Student: The target is the BYS1 domain protein from Pleosporales.

Target sequence: MFAKSLLLTLALAATTLATGQSIIKNKCGFPVWITSVDHEPHPTISLAAGGTWSEPQRYDPATGISIKIGTYEGALYTGGPIIQFAYTAYPPPYIYYDISTSYGYDPKFIGEIIDLSGSATGAPEIVWNGGPESNQNTKAYAGDTDLILTLCA

Starting minibinder: MKKEVKVKKLSEKEYSFEVFIDGKKIGAMIVDISNPKAIDMELDKYPQTNEEYRIMFELGEEALAKL

Computed backbone of the complex, before any changes:
């Protein structure tokens, strides 16, 4: 059991500069609500239709990073459908990433493309075409890359 | 902790690096050597810990370098 939250907080405060960004591009016709979660949830923000949001990539020694995406403000805390953009930027040159869902697939995304790609040439891509892909493996890249999740691509 | 890698050639350019911790397979790195930075990770349990991911990367990369 890793119950050293004070040490994790100090480690987060002392983290080195991230080499890449984790980016969400909302190409949907509706807003989304984003909550970036490491060992604890960070404040939820709204991202308007057509908007772009980003954070510096980070490593939390206790857990991976999971960016939770819902279609209304309270989705995460009321058990609504969530798309999860998971990554960890393990001290360079490794990054692993995946897409998953919690509490079902939000009907607003049915028929839409969800694309997770990297800026680096050769970074493997994850594409959900009209719905979640249940047999996809986690992807990793042995190098630095931005990660771009495009909703309603 | 006892860490092992089994290397399997899947095709002309594709390799699987199966990773074991204490005799238990935790997953595999699958790499096409024509694009060796792009890694497909078959996970035998989910979610894995960050430590298990780190071990997979380090052992898999070490084994890949010896091909």
């Amino acid at each position: 059991m890793f119950a050293k939250s004070l040490l994790l907080t100090l480690a987060l405060a002392a983290t080195t500069l991230a080499t890449g960004q984790s980016i969400i591009k909302n190409k949907c016709g509706f807003p989304v609500w984003i909550t970036s979660v490491d060992h604890e949830p960070h404040p939820t923000i709204s991202l308007a239709a057509g908007g772009t949001w980003s954070e510096p990539q980070r490593y939390d020694p206790a857990t991976g990073i999971s960016i939770k995406i819902g279609t209304y403000e309270g989705a995460l805390y009321t058990g609504g459908p969530i798309i999860q953009f998971a990554y960890t930027a393990y001290p360079p040159p490794y990054i692993y990433y995946d897409i998953s869902t919690s509490y079902g697939y939000d009907p607003k995304f049915i028929g839409e493309i969800i694309d997770l790609s990297g800026s680096a040439t050769g970074a493997p891509e994850i594409v959900w075409n009209g719905g979640p892909e249940s047999n996809q493996n986690t992807k990793a890249y042995a190098g630095d890359t931005d990660l771009i999740l495009t909703l309603c691509a | 902790m006892k860490k092992e890698v089994k290397v399997k050639k899947l095709s002309e350019k594709e390799y699987s690096f199966e990773v074991f911790i204490d005799g238990k397979k935790i997953g595999a790195m699958i790499v096409d050597i024509s694009n060796p930075k792009a890694i497909d990770m078959e996970l035998d349990k989910y979610p894995q810990t960050n430590e298990e991911y780190r071990i997979m990367f380090e052992l898999g990369e070490e084994a890949l370098a010896k091909l």

All structures and binding effects here are computed predictions, not measurements.

What does p.Glu42Lys/p.Phe57Met do to the binder?

Tutor: Predicted binding is improved. Lys42, on the binder's fourth strand, lies against target Asn137, which glutamate only grazed. In the helix, flexible Met57 keeps phenylalanine's contacts with target Tyr94 and Ala140 but trades Tyr96 for Ala142. Binder Glu61 also gains a hydrogen bond to Tyr94. Either edit could be responsible, and both enter the parent sequence, the best design so far.

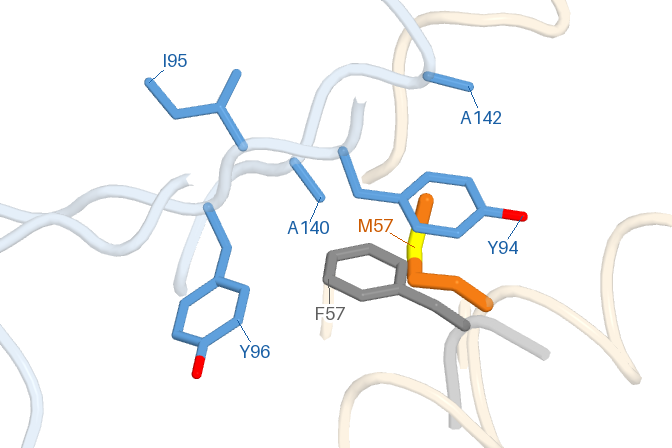
The p.Phe57Met edit near target Tyr94, Tyr96, Ala140 and Ala142, with the old side chain gray, the new one orange and target residues blue. The close-ups each come from a single predicted structure, whose polar contacts are dashed; the text follows the consensus of the predictions, so the two can differ.

Student: How does p.Lys37Glu/p.Glu61Gln compare with that parent sequence?

Tutor: Predicted binding is greatly reduced, and the binder cannot be placed reliably. In the parent sequence, loop residue Lys37 rests against target Tyr141 and Ala142 and shares a backbone hydrogen bond with Ala142, while Glu61 bonds to Tyr94. Reversing the charge at 37 may disturb that site, but the two effects cannot be separated. The parent sequence stays.

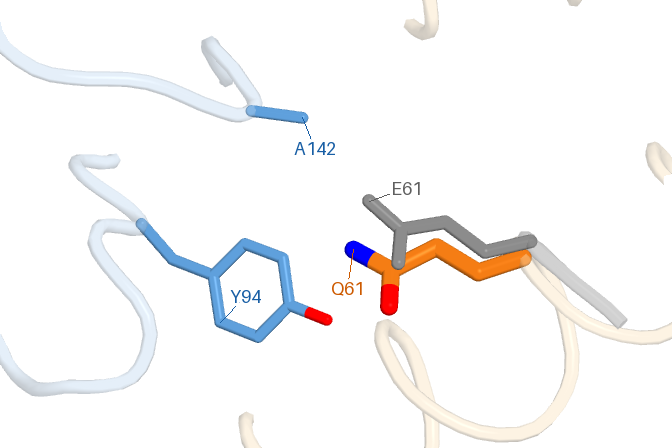
The p.Glu61Gln edit, overlaid on the parent pose, near target Tyr94 and Ala142.

Student: What about p.Lys37Asp/p.Arg54Phe?

Tutor: Again predicted binding is greatly reduced, with no dependable pose. Aspartate is short as well as acidic, so it may not replace lysine's long chain against target Tyr141. Phenylalanine also removes the flexible helix arginine that lies against target Tyr90. Neither edit is kept.

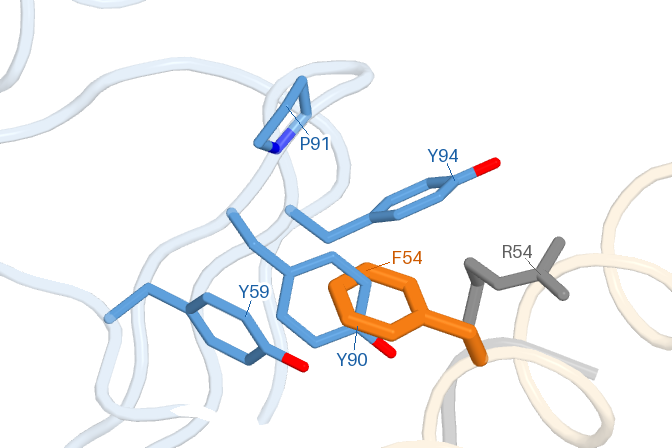
The p.Arg54Phe edit, overlaid on the parent pose, near target Tyr59, Tyr90 and Tyr94.

Student: And p.Met41Phe/p.Glu58Ala?

Tutor: This pair leaves predicted binding sharply reduced and the placement uncertain, so it is dropped. Binder Met41 pairs its backbone with target Thr138 and sets its side chain against Thr138 and Ala140. Glu58 only brushes target Tyr94, which makes a rigid ring at 41 the likelier problem, though that is an inference.

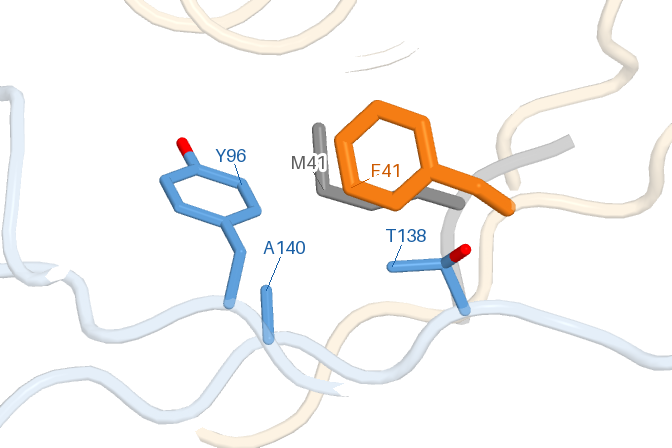
The p.Met41Phe edit near target Tyr96, Thr138 and Ala140.

Student: What happens with p.Ala38Gly?

Tutor: Predicted binding is improved. The alanine's methyl group sat against target Pro124, whereas glycine lightly touches Gly122, Pro124, Ala140 and Tyr141. Binder Arg54 also gains a hydrogen bond to target Tyr90. Having no side chain may let the strand settle into a tight spot. Gly38 joins the parent sequence.

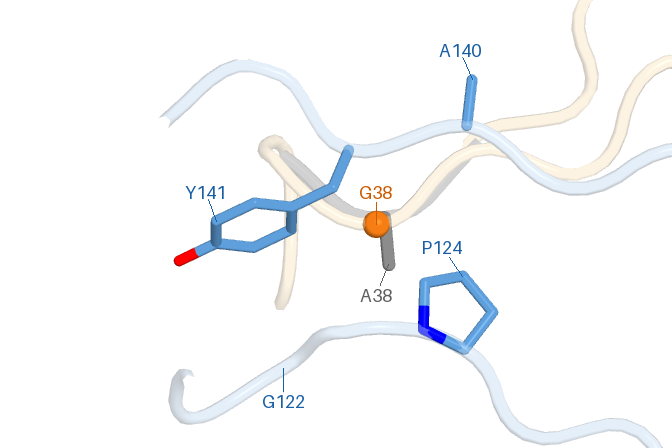
The p.Ala38Gly edit near target Gly122, Pro124, Ala140 and Tyr141.

Student: Does p.Lys8Ile make a difference?

Tutor: Predicted binding is essentially unchanged. Position 8 is on the binder's first strand, and neither residue makes lasting contact with the target. Lys8 remains.

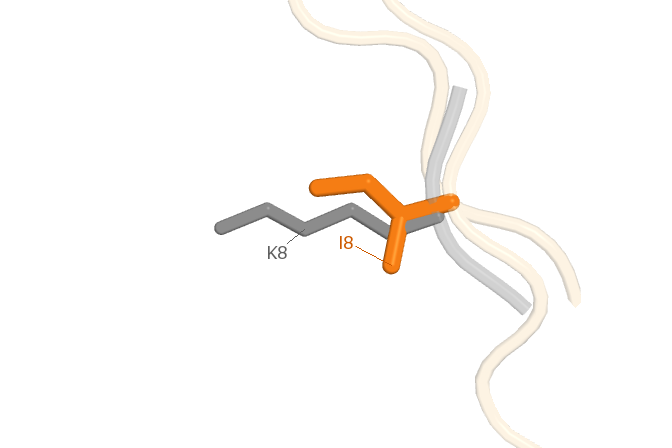
The p.Lys8Ile edit, with no target residue close enough to draw.

Student: How does p.Lys24Glu/p.Asp44Glu/p.Gln48Leu/p.Glu61Arg fare?

Tutor: This step gives improved predicted binding. Of the edited positions, only 61 steadily touches the target: arginine keeps the contact with Tyr94 and also reaches Ala142. Elsewhere, binder Leu43 gains a backbone hydrogen bond to target Gln136, and binder Tyr46 contacts and hydrogen-bonds to target Asp98. Binder Asp40 and Asn50 lose touch with target Asn137 and Tyr59, respectively. No single edit can take the credit, and all four are carried forward.

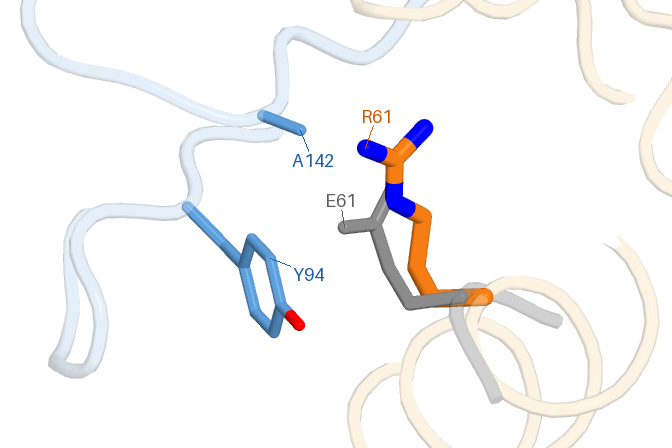
The p.Glu61Arg edit near target Tyr94 and Ala142.

Student: What comes of p.Asn35Thr?

Tutor: It leaves predicted binding about the same. Binder Asn35, in a loop, hydrogen-bonds to the backbone of target Gly122. Threonine keeps the contact without the bond, suggesting that this bond contributes little. The parent sequence retains Asn35.

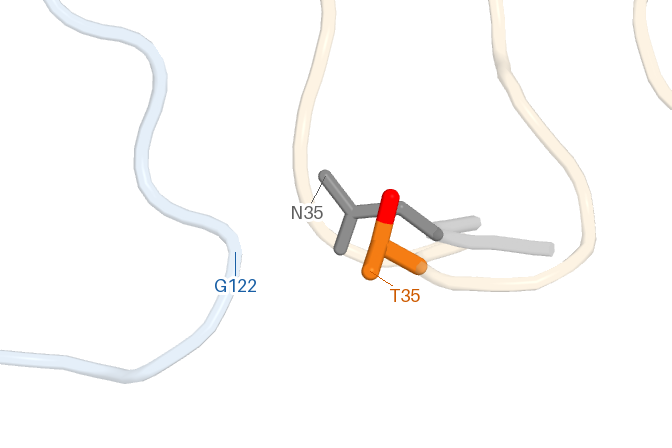
The p.Asn35Thr edit beside target Gly122.

Student: And p.Ile39Glu/p.Arg54Tyr?

Tutor: Predicted binding is greatly reduced. Glu39 preserves isoleucine's backbone pairing with target Ala140 and even adds a hydrogen bond to Tyr94, while Tyr54 still meets target Tyr90. However, binder Leu43 and Tyr46 lose their bonds to target Gln136 and Asp98. Putting a charge in a hydrophobic position may cost more than the new bond returns. Both edits are discarded.

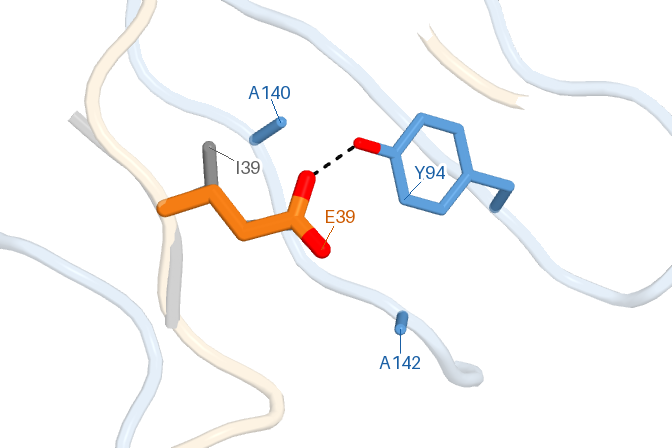
The p.Ile39Glu edit near target Tyr94, Ala140 and Ala142.

Student: What does p.Met41Arg/p.Leu43Ile do?

Tutor: Predicted binding is heavily reduced, and no trustworthy pose emerges. Binder Met41 nestles among target Tyr96, Thr138 and Ala140, where arginine's charge would probably be hard to bury. Isoleucine's branching could also disturb the backbone bond from position 43 to target Gln136. The parent sequence stands.

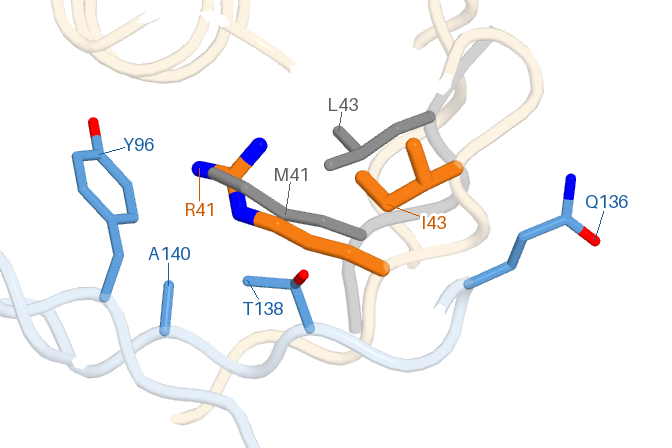
The p.Met41Arg/p.Leu43Ile edits near target Tyr96, Gln136, Thr138 and Ala140.

Student: What about p.Leu43Phe/p.Arg54Thr?

Tutor: The result is greatly reduced predicted binding. Phe43 leans on target Thr138 and lacks leucine's backbone bond to Gln136. The shorter Thr54 still touches target Tyr90, but binder Tyr46 sits less closely against target Asp98. The end of the strand may have shifted. Neither edit is retained.

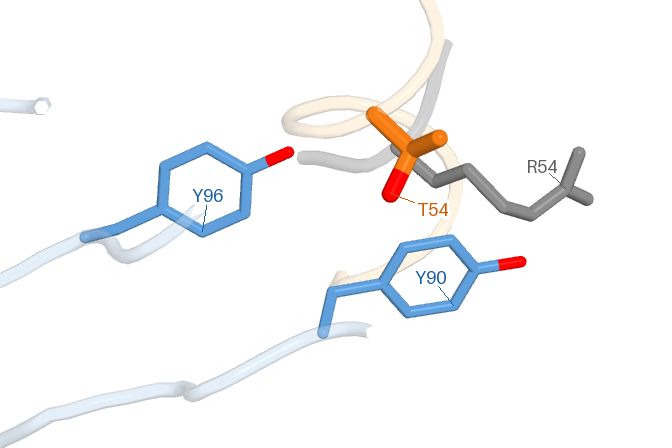
The p.Arg54Thr edit near target Tyr90 and Tyr96.

Student: How about p.Gly38Leu/p.Asn50Tyr?

Tutor: Predicted binding is greatly reduced, with no reliable placement. Leucine adds bulk beside target Pro124, where removing a methyl group helped. Tyrosine replaces a compact amide in the helix that hydrogen-bonds to the target backbone at Asp60 and Thr63. Crowding at either site is plausible, and the pair is dropped.

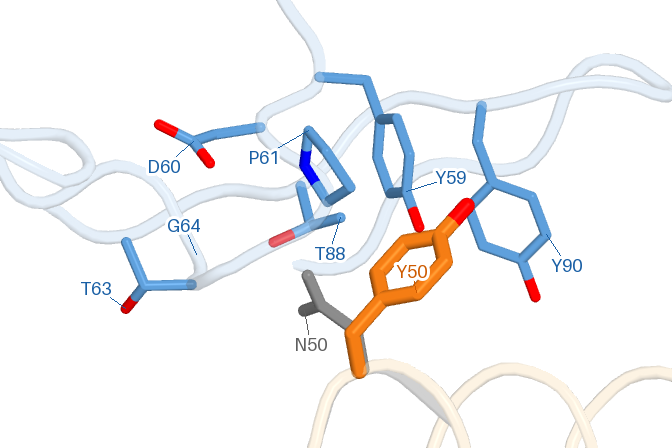
The p.Asn50Tyr edit, overlaid on the parent pose, near target Tyr59, Asp60, Thr63 and Tyr90.

Student: What is the effect of p.Asp32Asn/p.Gly60Ser?

Tutor: Predicted binding is improved. Neither binder position, in the third strand and the helix respectively, holds a contact with the target before or after, so the contacts do not explain it. Serine generally suits a helix better than glycine, which might help the fold. Both edits enter the parent sequence.

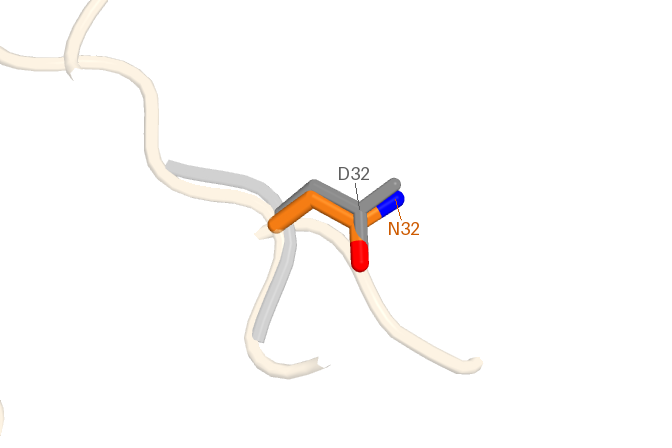
The p.Asp32Asn edit, with no target residue near enough to show.

Student: And p.Gly38Leu/p.Met41Thr/p.Tyr46Asn/p.Arg54Trp?

Tutor: Together they leave predicted binding greatly reduced and the pose unresolved. The binder gains bulk at 38 and 54, while shorter side chains replace Met41 against target Thr138 and Ala140, and Tyr46 against target Asp98. With so much altered, the cause cannot be singled out. None is kept.

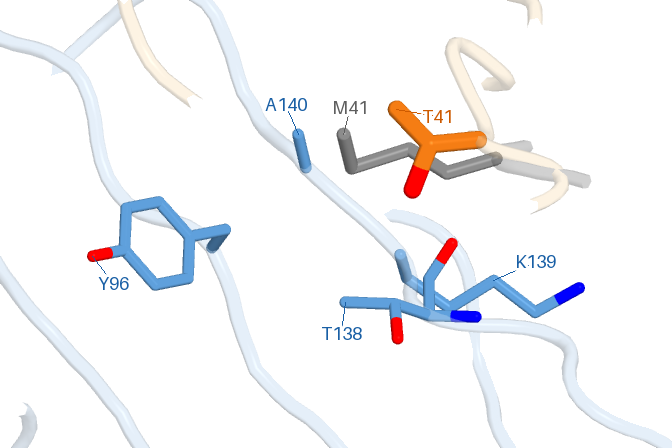
The p.Met41Thr edit, overlaid on the parent pose, near target Tyr96, Thr138 and Ala140.

Student: What happens with p.Ile39Arg/p.Asp40Leu?

Tutor: Predicted binding is reduced. Arg39 maintains the backbone pairing and contact with target Ala140. Leu40 touches target Asn137 and Lys139 but cannot form aspartate's salt bridge with that lysine, and binder Asn50 loses its bond to target Asp60. Gains elsewhere, including backbone pairing between binder Leu43 and target Gln136, apparently do not compensate. The parent sequence stays.

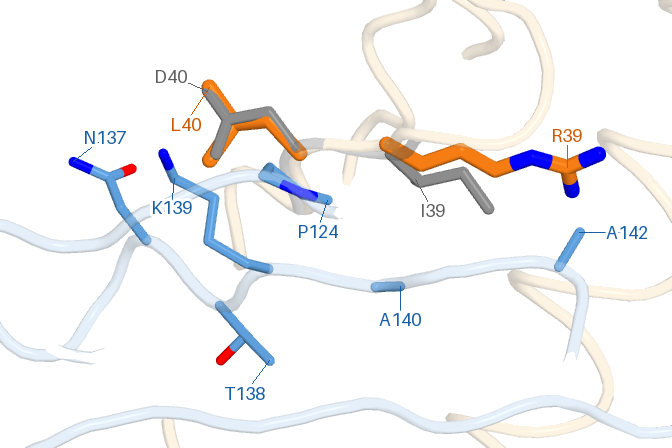
The p.Ile39Arg/p.Asp40Leu edits near target Asn137, Lys139 and Ala140.

Student: What does p.Leu43Phe do alone?

Tutor: On its own it gives reduced predicted binding. In the current parent sequence, Leu43 only skims target Gln136 and Thr138. Phenylalanine makes fuller contact with Thr138, but a large ring seems to suit this polar edge poorly. The larger loss in the earlier step hints that p.Arg54Thr also hurt, although the parent sequence differed. Leu43 remains.

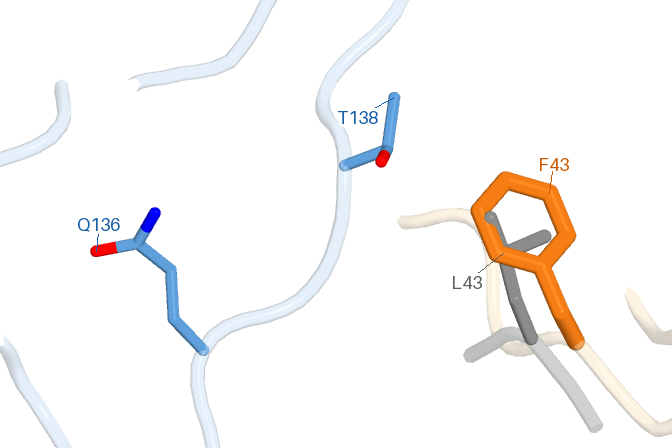
The p.Leu43Phe edit near target Gln136 and Thr138.

Student: What about p.Lys37Asp/p.Ile39Pro/p.Leu43Phe/p.Tyr53Phe?

Tutor: Predicted binding is greatly reduced, and the binder has no credible placement. Proline lacks a backbone NH, so it probably disrupts the pairing of position 39 with target Ala140. The step also includes the unfavorable Phe43, an acid at 37 and the loss of Tyr53's hydroxyl near target Tyr96. All are discarded.

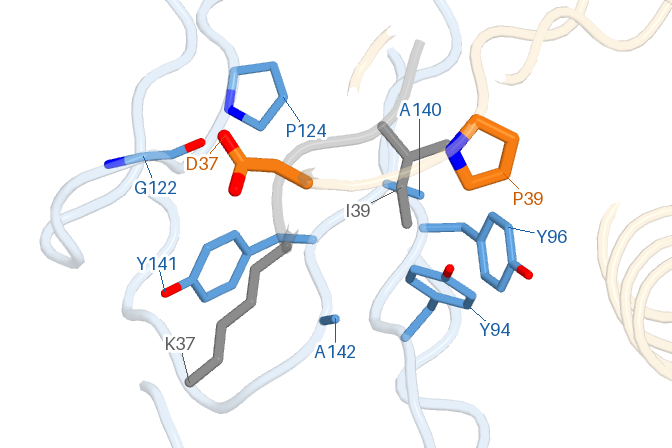
The p.Lys37Asp/p.Ile39Pro edits near target Tyr94, Ala140, Tyr141 and Ala142.

Student: And p.Gly38Arg/p.Asp40Glu?

Tutor: Here too, predicted binding is greatly reduced. Arg38 touches target Pro124 and bonds to the backbone of Gly122, and Glu40 preserves the salt bridge with target Lys139. Binder Tyr53 gains a bond to target Thr138, but binder Met41 loses its backbone pairing there, and Asn35 lets go of Gly122. Bulk at 38 may lever the strand out of position. Neither edit is adopted.

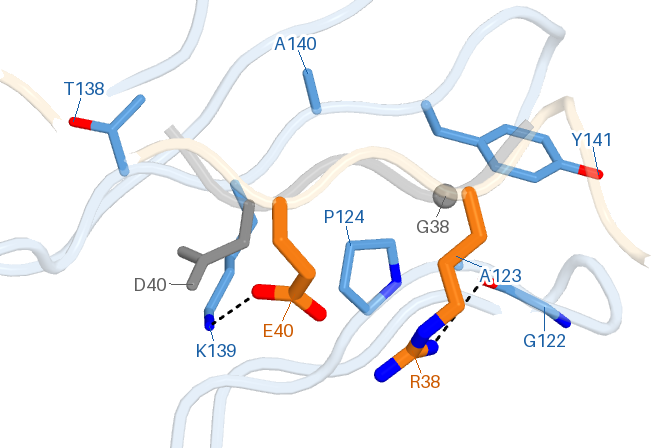
The p.Gly38Arg/p.Asp40Glu edits near target Gly122, Pro124 and Lys139.

Student: How does p.Lys37Glu/p.Ile39Pro/p.Lys42Gln/p.Tyr53Phe fare?

Tutor: It yields greatly reduced predicted binding, with no dependable pose. An acid at 37 and proline at 39 again threaten the pairing along target Ala140 to Ala142. The edits at 42 and 53 alter side chains touching target Asn137 and Tyr96, but their share is unknown. The parent sequence stands.

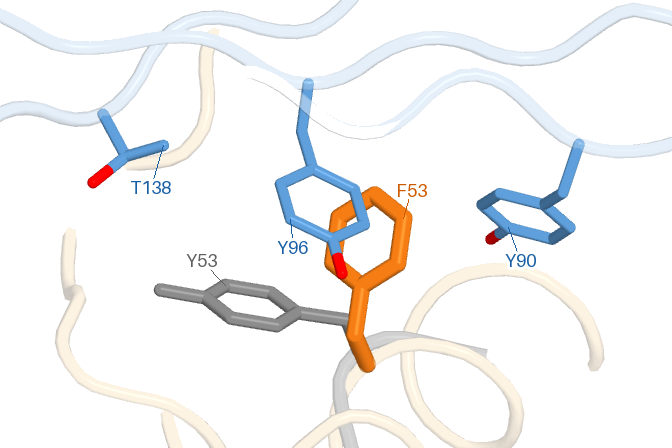
The p.Tyr53Phe edit, overlaid on the parent pose, near target Tyr90, Tyr96 and Thr138.

Student: Which design is best overall?

Tutor: The parent sequence formed by p.Asp32Asn/p.Gly60Ser. Its predicted binding is greatly improved over the start, and its interface is confidently modelled.

Final sequence: MKKEVKVKKLSEKEYSFEVFIDGEKIGAMIVNISNPKGIDMKLEKYPLTNEEYRIMMELSREALAKL

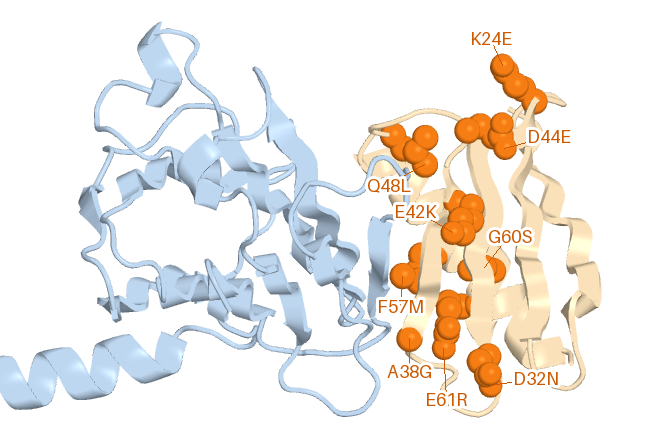
The final complex, with the target pale blue, the binder pale orange and side chains that differ from the start as orange spheres.

Student: So what does this target want from a binder?

Tutor: The predictions favor backbone pairing of binder Lys37, Ile39 and Met41 with target Ala142, Ala140 and Thr138. Along that stretch they favor lysine at 37, glycine at 38, hydrophobic side chains at 39 and 41, an acid at 40 facing target Lys139, and lysine at 42 against Asn137.

Beyond the strand, binder Tyr46 bonds to target Asp98, and compact, polar Asn50 bonds to Asp60 and Tyr96. Binder Tyr53, Arg54 and Met57 present aromatic or long, flexible side chains to target Tyr96, Tyr90 and Tyr94, respectively.

The predictions disfavor phenylalanine at 43 and, on evidence from combined edits only, acids at 37, bulk at 38 or 50, charge or proline at 39, and replacing Met41 or Arg54. Extra contacts tend not to help when the existing backbone bonds are lost.